The starting design is a 70-residue helical minibinder, set against a Knr4/Smi1-like domain-containing protein from Bacillales.

Starting binder: NLNRRLDRLLDKLPKYQDESKRQNIKEKFVMFVERRKGKSDKEIIEAFGYFVASRFPLSERKEVEKLLFQ

Target, possibly one domain of the full protein: MDWYKRISKIVPPNEFVLSNPVIVGEQVDEDISSHWFIVGHDGNGDYISIDLHQERSGKCYDSFWDRHGVLGDCPVIAKSFTELLNQLVKNKGERWYWLKEDFESLGDAYDDIVENESLR

Folding the sequences together gives this model.
């Protein structure tokens, strides 16, 4: 059995923490990822994050260790936490629904970056 | 050889002259390569350069990319 097919675990409220100290191992100043919190993981270094910046309204991202914060390679996987949960339930027994060939892209986490100090 | 290419990449950044940080990123590189089977060495090193740059603040990222790809 392929280990990456295991269902991601959604973290309980007391493990809902900022992504960068966990995923990167340090604070990442002036990046939009500084507003991202961990909502799930597979126990193998691959994470799912949620954006709590008020203008990005709870979008969820593929925060795999090698994709997290990587402009152009950090997919939006759900437009809300509710949508994320619905997709995970529908995909019972499958690891990552957004990696399937039939997944319609929702864009990249960095698609809407503007040159503005408050967004960095 | 990927190892030589990686060393050349990391030599360009002061952050990775620290032995513990350098070892840590080299371990990540091994796993990074494994997820990119079938890609050329050039493609893998280029992608890893962008991964490394992504660990810098967005305001510094363009300059870091210049250092890595000059």
């Amino acid at each position: 059995m392929d280990w990456y097919k295991r269902i991601s675990k959604i973290v309980p409220p007391n493990e809902f923490v900022l992504s960068n100290p966990v995923i990167v191992g340090e604070q990442v100043d002036e990046d939009i990822s500084s507003h991202w919190f961990i909502v799930g993981h597979d126990g193998n270094g691959d994470y799912i994050s949620i954006d709590l910046h008020q203008e990005r309204s709870g979008k969820c991202y593929d925060s795999f260790w090698d994709r997290h914060g990587v402009l152009g390679d950090c997919p939006v996987i759900a437009k809300s936490f509710t949508e994320l949960l619905n997709q995970l339930v529908k995909n019972k027994g499958e690891r990552w629904y957004w990696l399937k060939e039939d997944f319609e892209s929702l864009g990249d986490a960095y698609d809407d970056i503007v040159e503005n100090e408050s967004l960095r | 050889n990927l190892n030589r290419r990686l060393d050349r990449l990391l030599d360009k950044l002061p952050k990775y002259q620290d032995e513990s940080k350098r070892q840590n990123i080299k371990e990540k590189f091994v796993m990074f390569v494994e997820r990119r089977k079938g890609k050329s060495d050039k493609e893998i090193i280029e992608a890893f350069g962008y991964f490394v740059a992504s660990r810098f603040p967005l305001s510094e990222r363009k300059e870091v990319e210049k250092l890595l790809f000059q």

Every structure and binding outcome here is a computational prediction, with nothing measured.

The binder sits mainly on its second and third helices. Its Met31, Phe32 and Phe51 gather around the target's Trp65, while its Arg35 and Arg36 form salt bridges with the neighboring target residue Asp66. Each step edits the parent, meaning the best binder so far.

## Step 1: R35L and S59I

Binder Arg35, in helix 2, pairs with target Asp46 and Asp66 and leans on Trp65. Binder Ser59, in helix 4, hydrogen-bonds to target Glu30. If you try R35L with S59I, what do you anticipate for binding?

Prediction: A large decline. The binder can no longer be placed reliably. Both edits remove polar partners of acidic residues, a likely cause, though their shares cannot be separated.

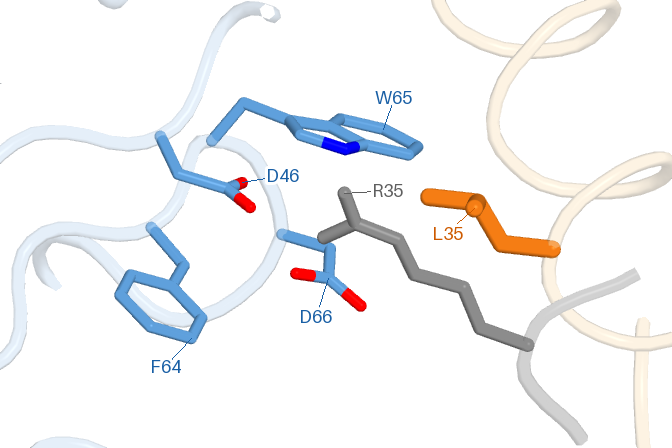
R35L, with the old side chain gray, the new one orange, and target Asp46, Phe64, Trp65 and Asp66 blue. Dashes in these pictures mark polar contacts in a single prediction; the description keeps to bonds found in a majority of the models.

## Step 2: K37R

Binder Lys37 sits in a loop, without lasting target contact. How does K37R change affinity?

Prediction: It probably leaves it unchanged, and the parent stays. Arginine keeps the charge and likewise finds no steady partner.

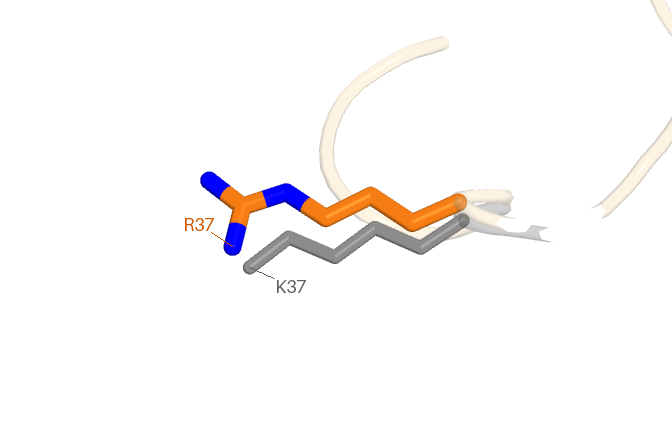
K37R, with the old binder overlaid on the new pose and no target residue near enough to draw.

## Step 3: S54M

Binder Ser54, in helix 3, rests against target Val70. Does S54M make the binder less effective?

Prediction: No, far more effective, and this becomes the parent. Met54 reaches target Val28, Asp31 and Gly69, probably filling space that serine leaves empty. The binder shifts: its Arg36 gains bonds to target Asp73 and the Asp66 backbone, and its Tyr50 meets target Val70, though its Arg55 loses hydrogen bonds to the target backbone.

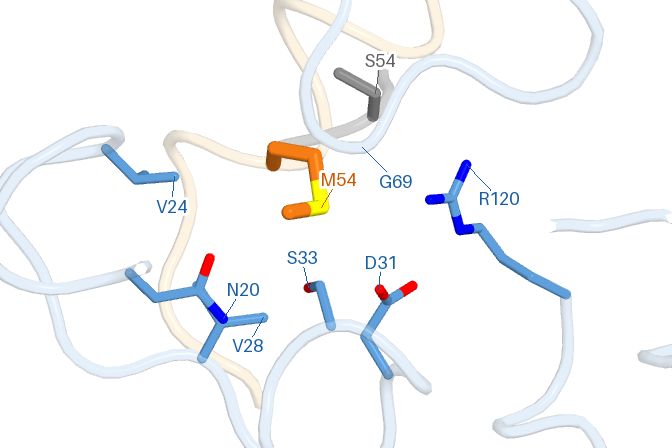
S54M among target residues including Val24, Val28, Asp31 and Gly69.

## Step 4: R36M

The binder's loop residue Arg36 now pairs with target Asp66 and Asp73 and bonds to the Asp66 backbone. How does R36M stack up against the parent?

Prediction: Far behind it. No dependable binding arrangement emerges, presumably because methionine offers length without arginine's charge or hydrogen-bond donors.

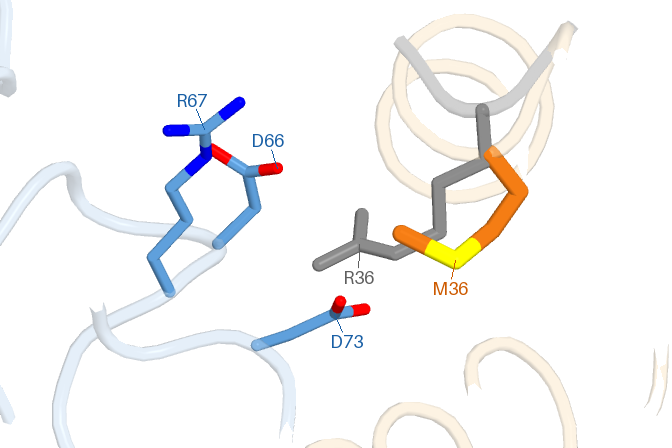
R36M overlaid on the parent's pose, beside target Asp66, Arg67 and Asp73.

## Step 5: K37R and E65K

Binder Lys37 has no steady partner, and binder Glu65, in helix 4, grazes target Leu119 and Arg120. Could you tell me whether K37R with E65K tends to improve or spoil binding?

Prediction: It tends to improve it, and both edits carry forward. Neither new residue holds the target, but binder Met54 adds target Val24 and His68, and binder Arg55 pairs with target Glu26. Extra positive charge may suit this acidic surface, though neither edit is tested alone on this parent.

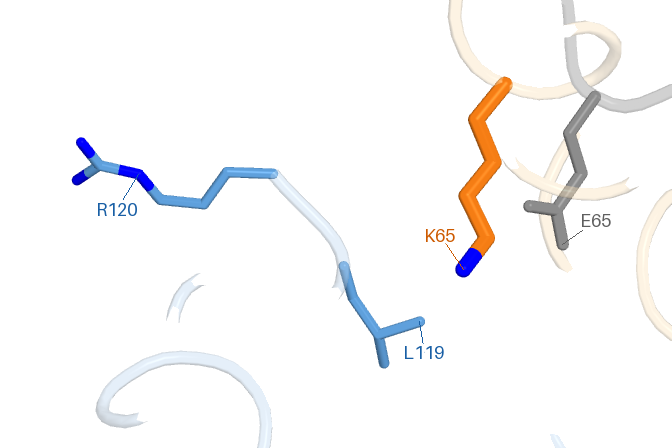
E65K near target Leu119 and Arg120.

## Step 6: R35A and L58R

Binder Arg35 bridges target Asp46 and Asp66. Binder Leu58, in helix 4, lies against target Asp29 and Glu30, its backbone bonded to Asp29. True or false: R35A with L58R favors binding.

Prediction: False; it strongly disfavors binding. Arg58 gains a salt bridge to target Glu30, but Ala35 only brushes Asp66. The new pairing seemingly cannot repay what is lost.

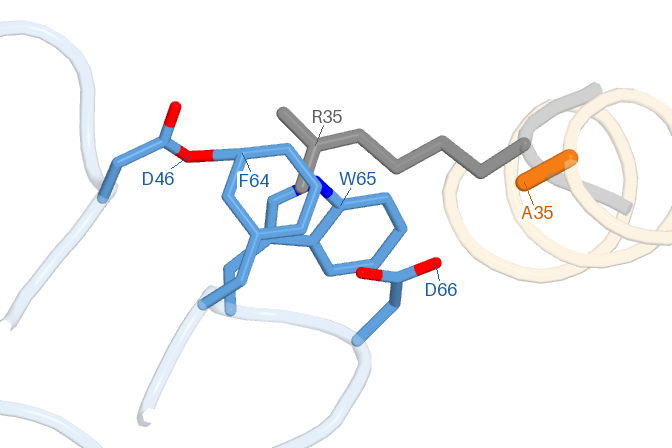
R35A beside target Asp46, Phe64, Trp65 and Asp66.

## Step 7: A53L

Binder Ala53, in helix 3, makes no consistent target contact. What would you expect from A53L?

Prediction: A decline in binding. Leu53 finds no partner either, while binder Lys15, Phe51 and Met54 lose target Glu26, Val70 and His68, respectively. The added bulk may disturb the helix's seating indirectly.

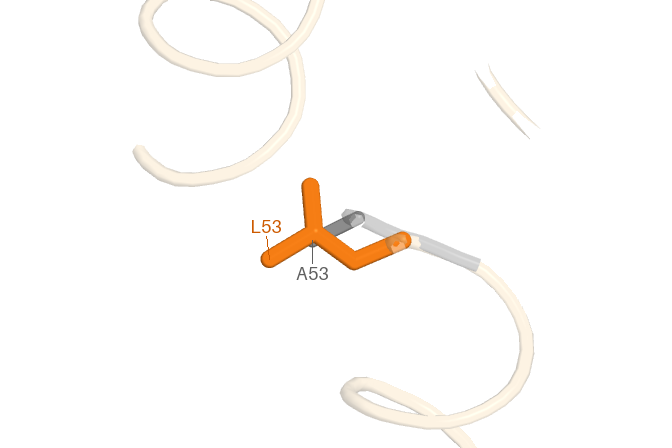
A53L, with no target residue within drawing range.

## Step 8: I45M

Binder Ile45, also in helix 3, has no regular contact with the target. What does I45M do to affinity?

Prediction: Probably nothing, and the edit is dropped. Met45 also stays out of the interface, which may explain the indifference.

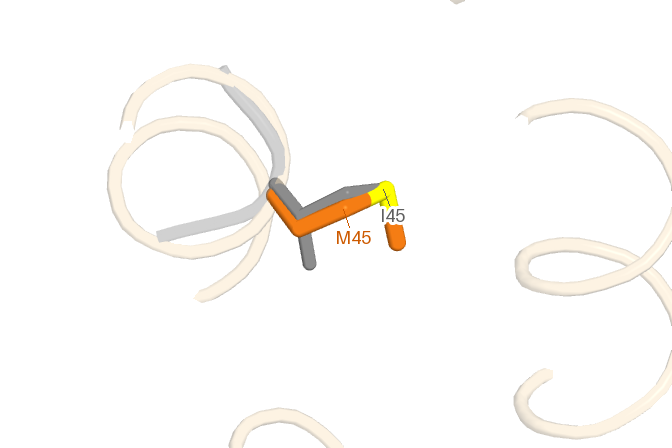
I45M, with no target residue close enough to show.

## Step 9: Y50L

Binder Tyr50, in helix 3, lies on target Val70 and Leu71. Does Y50L render the binder less effective?

Prediction: Yes, less effective. Leu50 touches the same residues, but the contacts lost in step 7 disappear again. The broad ring may support the fit over this hydrophobic patch better than leucine does.

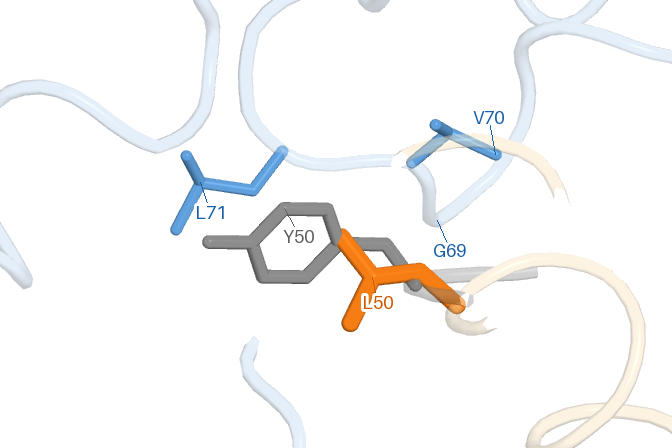
Y50L against target Gly69, Val70 and Leu71.

## Step 10: M54S

Binder Met54 nestles among target Val24, Val28, His68 and Gly69. How does the reversal M54S compare with the parent on binding?

Prediction: Far behind it. Ser54 only skims target Gly69 and Val70, and the binder shifts. Its Arg55 regains bonds to the target backbone but loses Glu26. This mirrors step 3, suggesting that methionine sets how the binder sits.

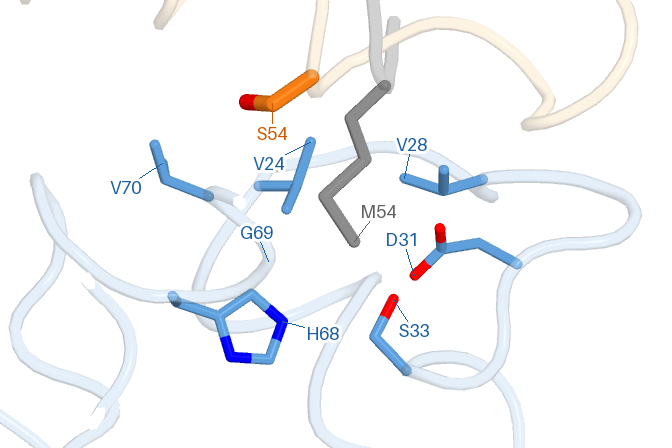
M54S among target residues including Val24, Val28, His68 and Gly69.

## Step 11: A47F and P57D

Binder Ala47, in helix 3, lightly touches target Val70 and Asp73, and the binder's loop residue Pro57 grazes target Asp29. Would you say A47F with P57D improves or spoils binding?

Prediction: It seems to do neither, so the parent stays. Phe47 covers target Val70, Gly72 and Asp73, while Asp57 lands near the similarly charged target Glu26. Added packing may be offset by repulsion and contacts lost elsewhere.

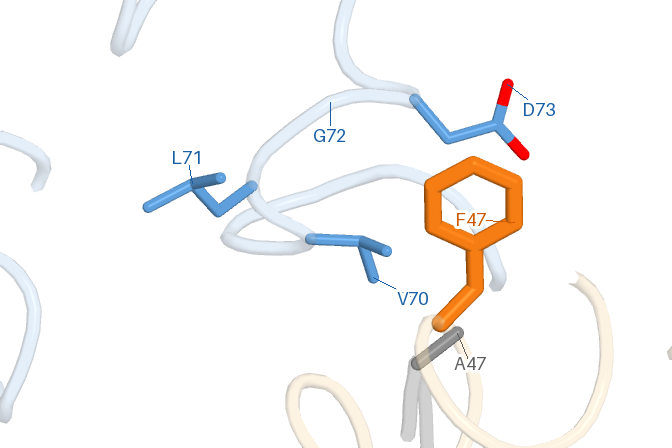
A47F beside target Val70, Leu71, Gly72 and Asp73.

## Step 12: F56I

Binder Phe56, in the loop after helix 3, just reaches target Asp29. True or false: F56I favors binding relative to the parent.

Prediction: True, and it carries forward. Ile56 itself still only grazes Asp29, so the benefit is probably indirect. Binder Tyr50 and Val64 now meet target Leu119, and binder Met54 trades target Val24 and His68 for Asp31, while binder Arg55 loses its salt bridge.

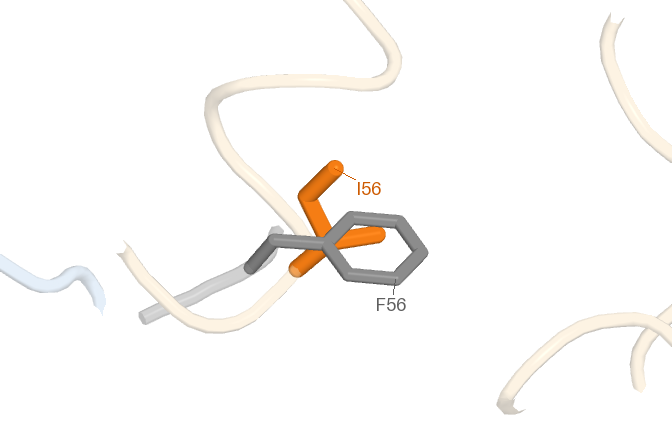
F56I, with no target residue near enough to appear.

## Step 13: F51G

Binder Phe51, in helix 3, presses against target Trp65 and Asp66. If you try F51G, what happens to binding?

Prediction: A large decline. The binder has no convincing position on the target. Glycine probably leaves a hole in the interface and may also loosen the helix.

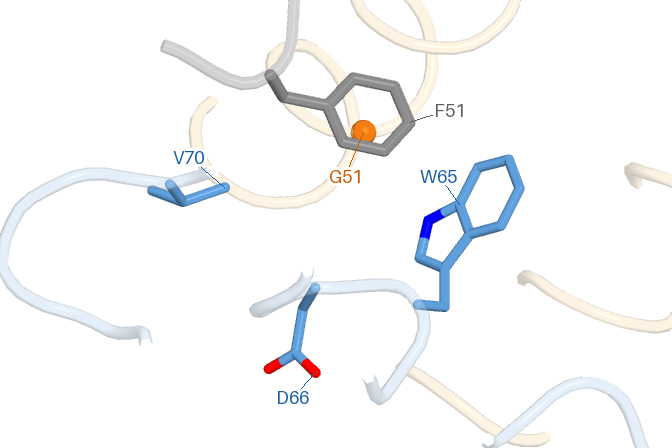
F51G beside target Trp65, Asp66 and Val70.

## Step 14: M54Y and L58E

Binder Met54 contacts target Val28, Asp31 and Gly69, and binder Leu58 rests on target Asp29 and Glu30. How does M54Y with L58E change affinity?

Prediction: It probably lowers it sharply. Tyr54 packs widely and hydrogen-bonds to target Asp31, Ser33 and Tyr110, but Glu58 sits near target Glu30, and binder Lys15 and Arg55 lose contacts. Charge repulsion, crowding by the ring, or both could outweigh the new bonds.

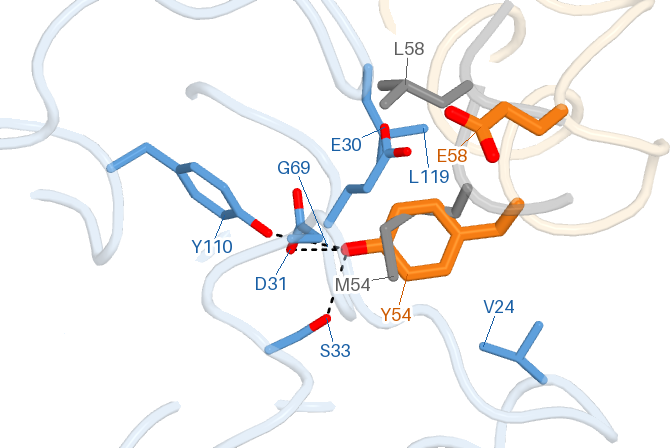
M54Y and L58E with target residues including Glu30, Asp31, Ser33 and Tyr110.

## Step 15: R36D

Binder Arg36 still holds target Asp66 and Asp73. Does R36D leave the binder less effective?

Prediction: Yes, less effective. Asp36 makes no lasting contact, as expected of an acid facing acids. Binder Lys39 picks up target Asp73, which may explain why the loss is milder than with R36M, although the parents differ.

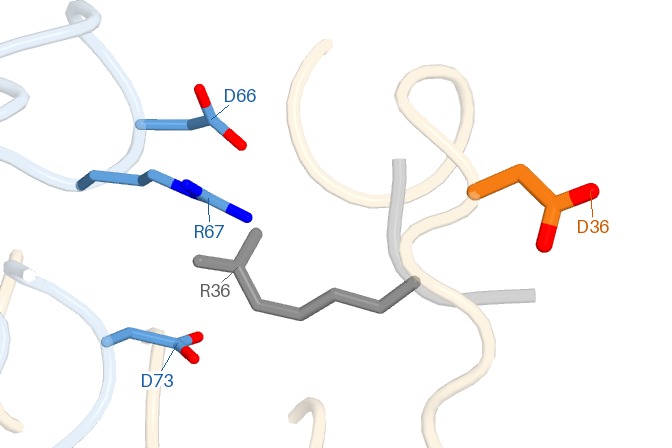
R36D near target Asp66, Arg67 and Asp73.

## Step 16: M54A

Binder Met54 spans target Val28, Asp31 and Gly69. Where does M54A stand against the parent on binding?

Prediction: Far behind it. Ala54 keeps only Gly69, and binder Leu58 lets go of target Asp29. Like serine, alanine appears too short, so being nonpolar is not enough.

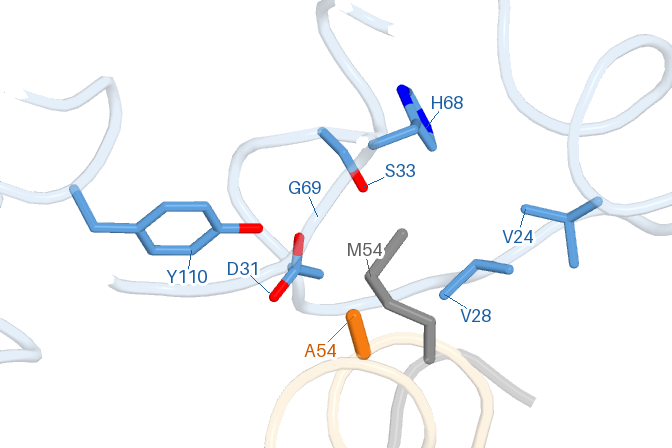
M54A among target residues including Val28, Asp31 and Gly69.

## Step 17: K65H

Binder Lys65 now lies against target Leu119. Can you tell me whether K65H helps or harms binding?

Prediction: It seems to do neither, and lysine stays. His65 and binder Val64 both lack steady contact with Leu119, suggesting that their packing there adds little. A full positive charge at position 65 also looks dispensable.

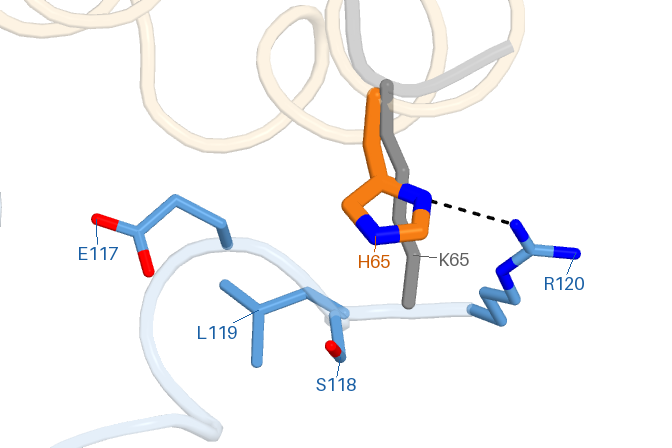
K65H near target Glu117, Ser118, Leu119 and Arg120.

## Step 18: R35N and P57D

Binder Arg35, though near target Arg6, pairs with Asp46 and Asp66 and leans on Trp65. Binder Pro57 skims target Asp29. True or false: R35N with P57D favors binding.

Prediction: False; it disfavors binding. Asn35 keeps just a hydrogen bond to target Asp66, and Asp57 has no steady partner. The lost salt bridges are a plausible cause, but neither edit is isolated.

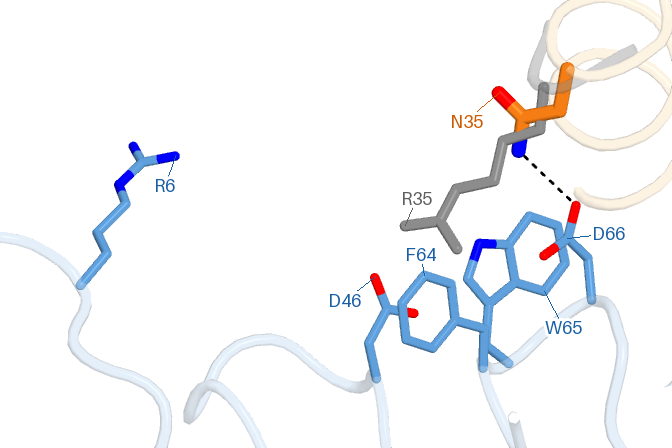
R35N beside target Arg6, Asp46, Phe64, Trp65 and Asp66.

## Step 19: K62I

Binder Lys62, in helix 4, has no persistent target contact. What outcome would you anticipate from K62I?

Prediction: Essentially no change in binding, and the parent stays. Ile62 does not engage the target either, so there is apparently little to gain or lose.

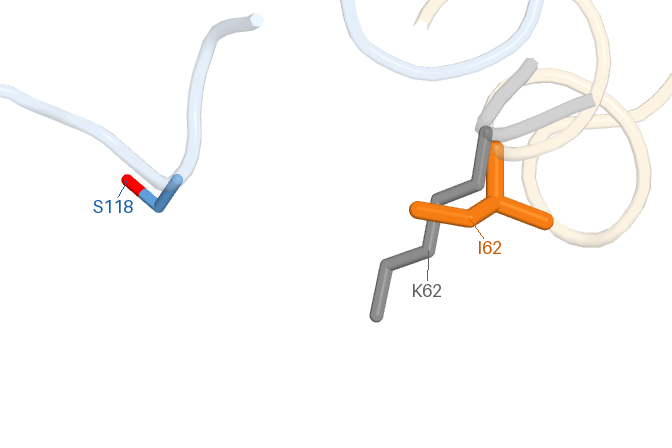
K62I near target Ser118.

## What this target wants

The best design comes from step 12 and carries K37R, S54M, F56I and E65K. It is predicted to bind far better than the start, with a confidently modelled interface.

Final binder: NLNRRLDRLLDKLPKYQDESKRQNIKEKFVMFVERRRGKSDKEIIEAFGYFVAMRIPLSERKEVKKLLFQ

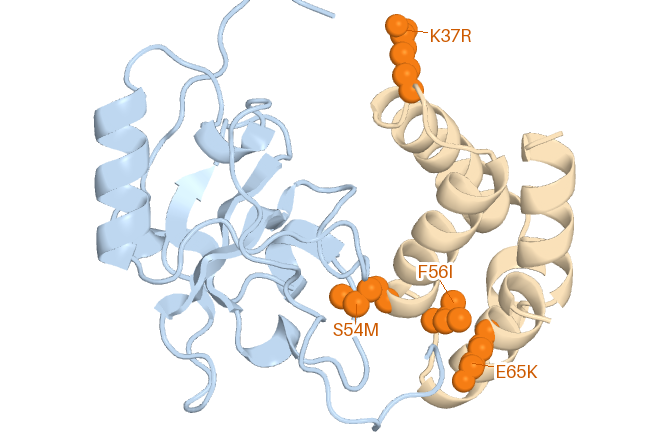
The final complex, with the target pale blue, the binder pale orange and the side chains that differ from the start as orange spheres.

The predictions favor arginines at binder positions 35 and 36, facing target Asp46, Asp66 and Asp73. The evidence is direct for Arg36, whereas Arg35 is only ever changed alongside another residue. They also favor aromatic packing, with binder Phe51 against target Trp65 and binder Tyr50 over target Val70 and Leu71.

The clearest predicted gain is a long, flexible, nonpolar methionine at binder position 54, reaching target Val28, Asp31 and Gly69. Nearby on the binder, isoleucine is preferred to phenylalanine at 56 despite scant contact, and Leu58 stays against target Asp29 and Glu30.

The predictions disfavor removing either arginine's charge, shrinking binder positions 50, 51 or 54, and placing leucine at 53. Tyrosine at 54 combined with glutamate at 58 also fares badly, despite new hydrogen bonds. The single edits at binder positions 37, 45 and 62, which lack steady target contact, make little predicted difference.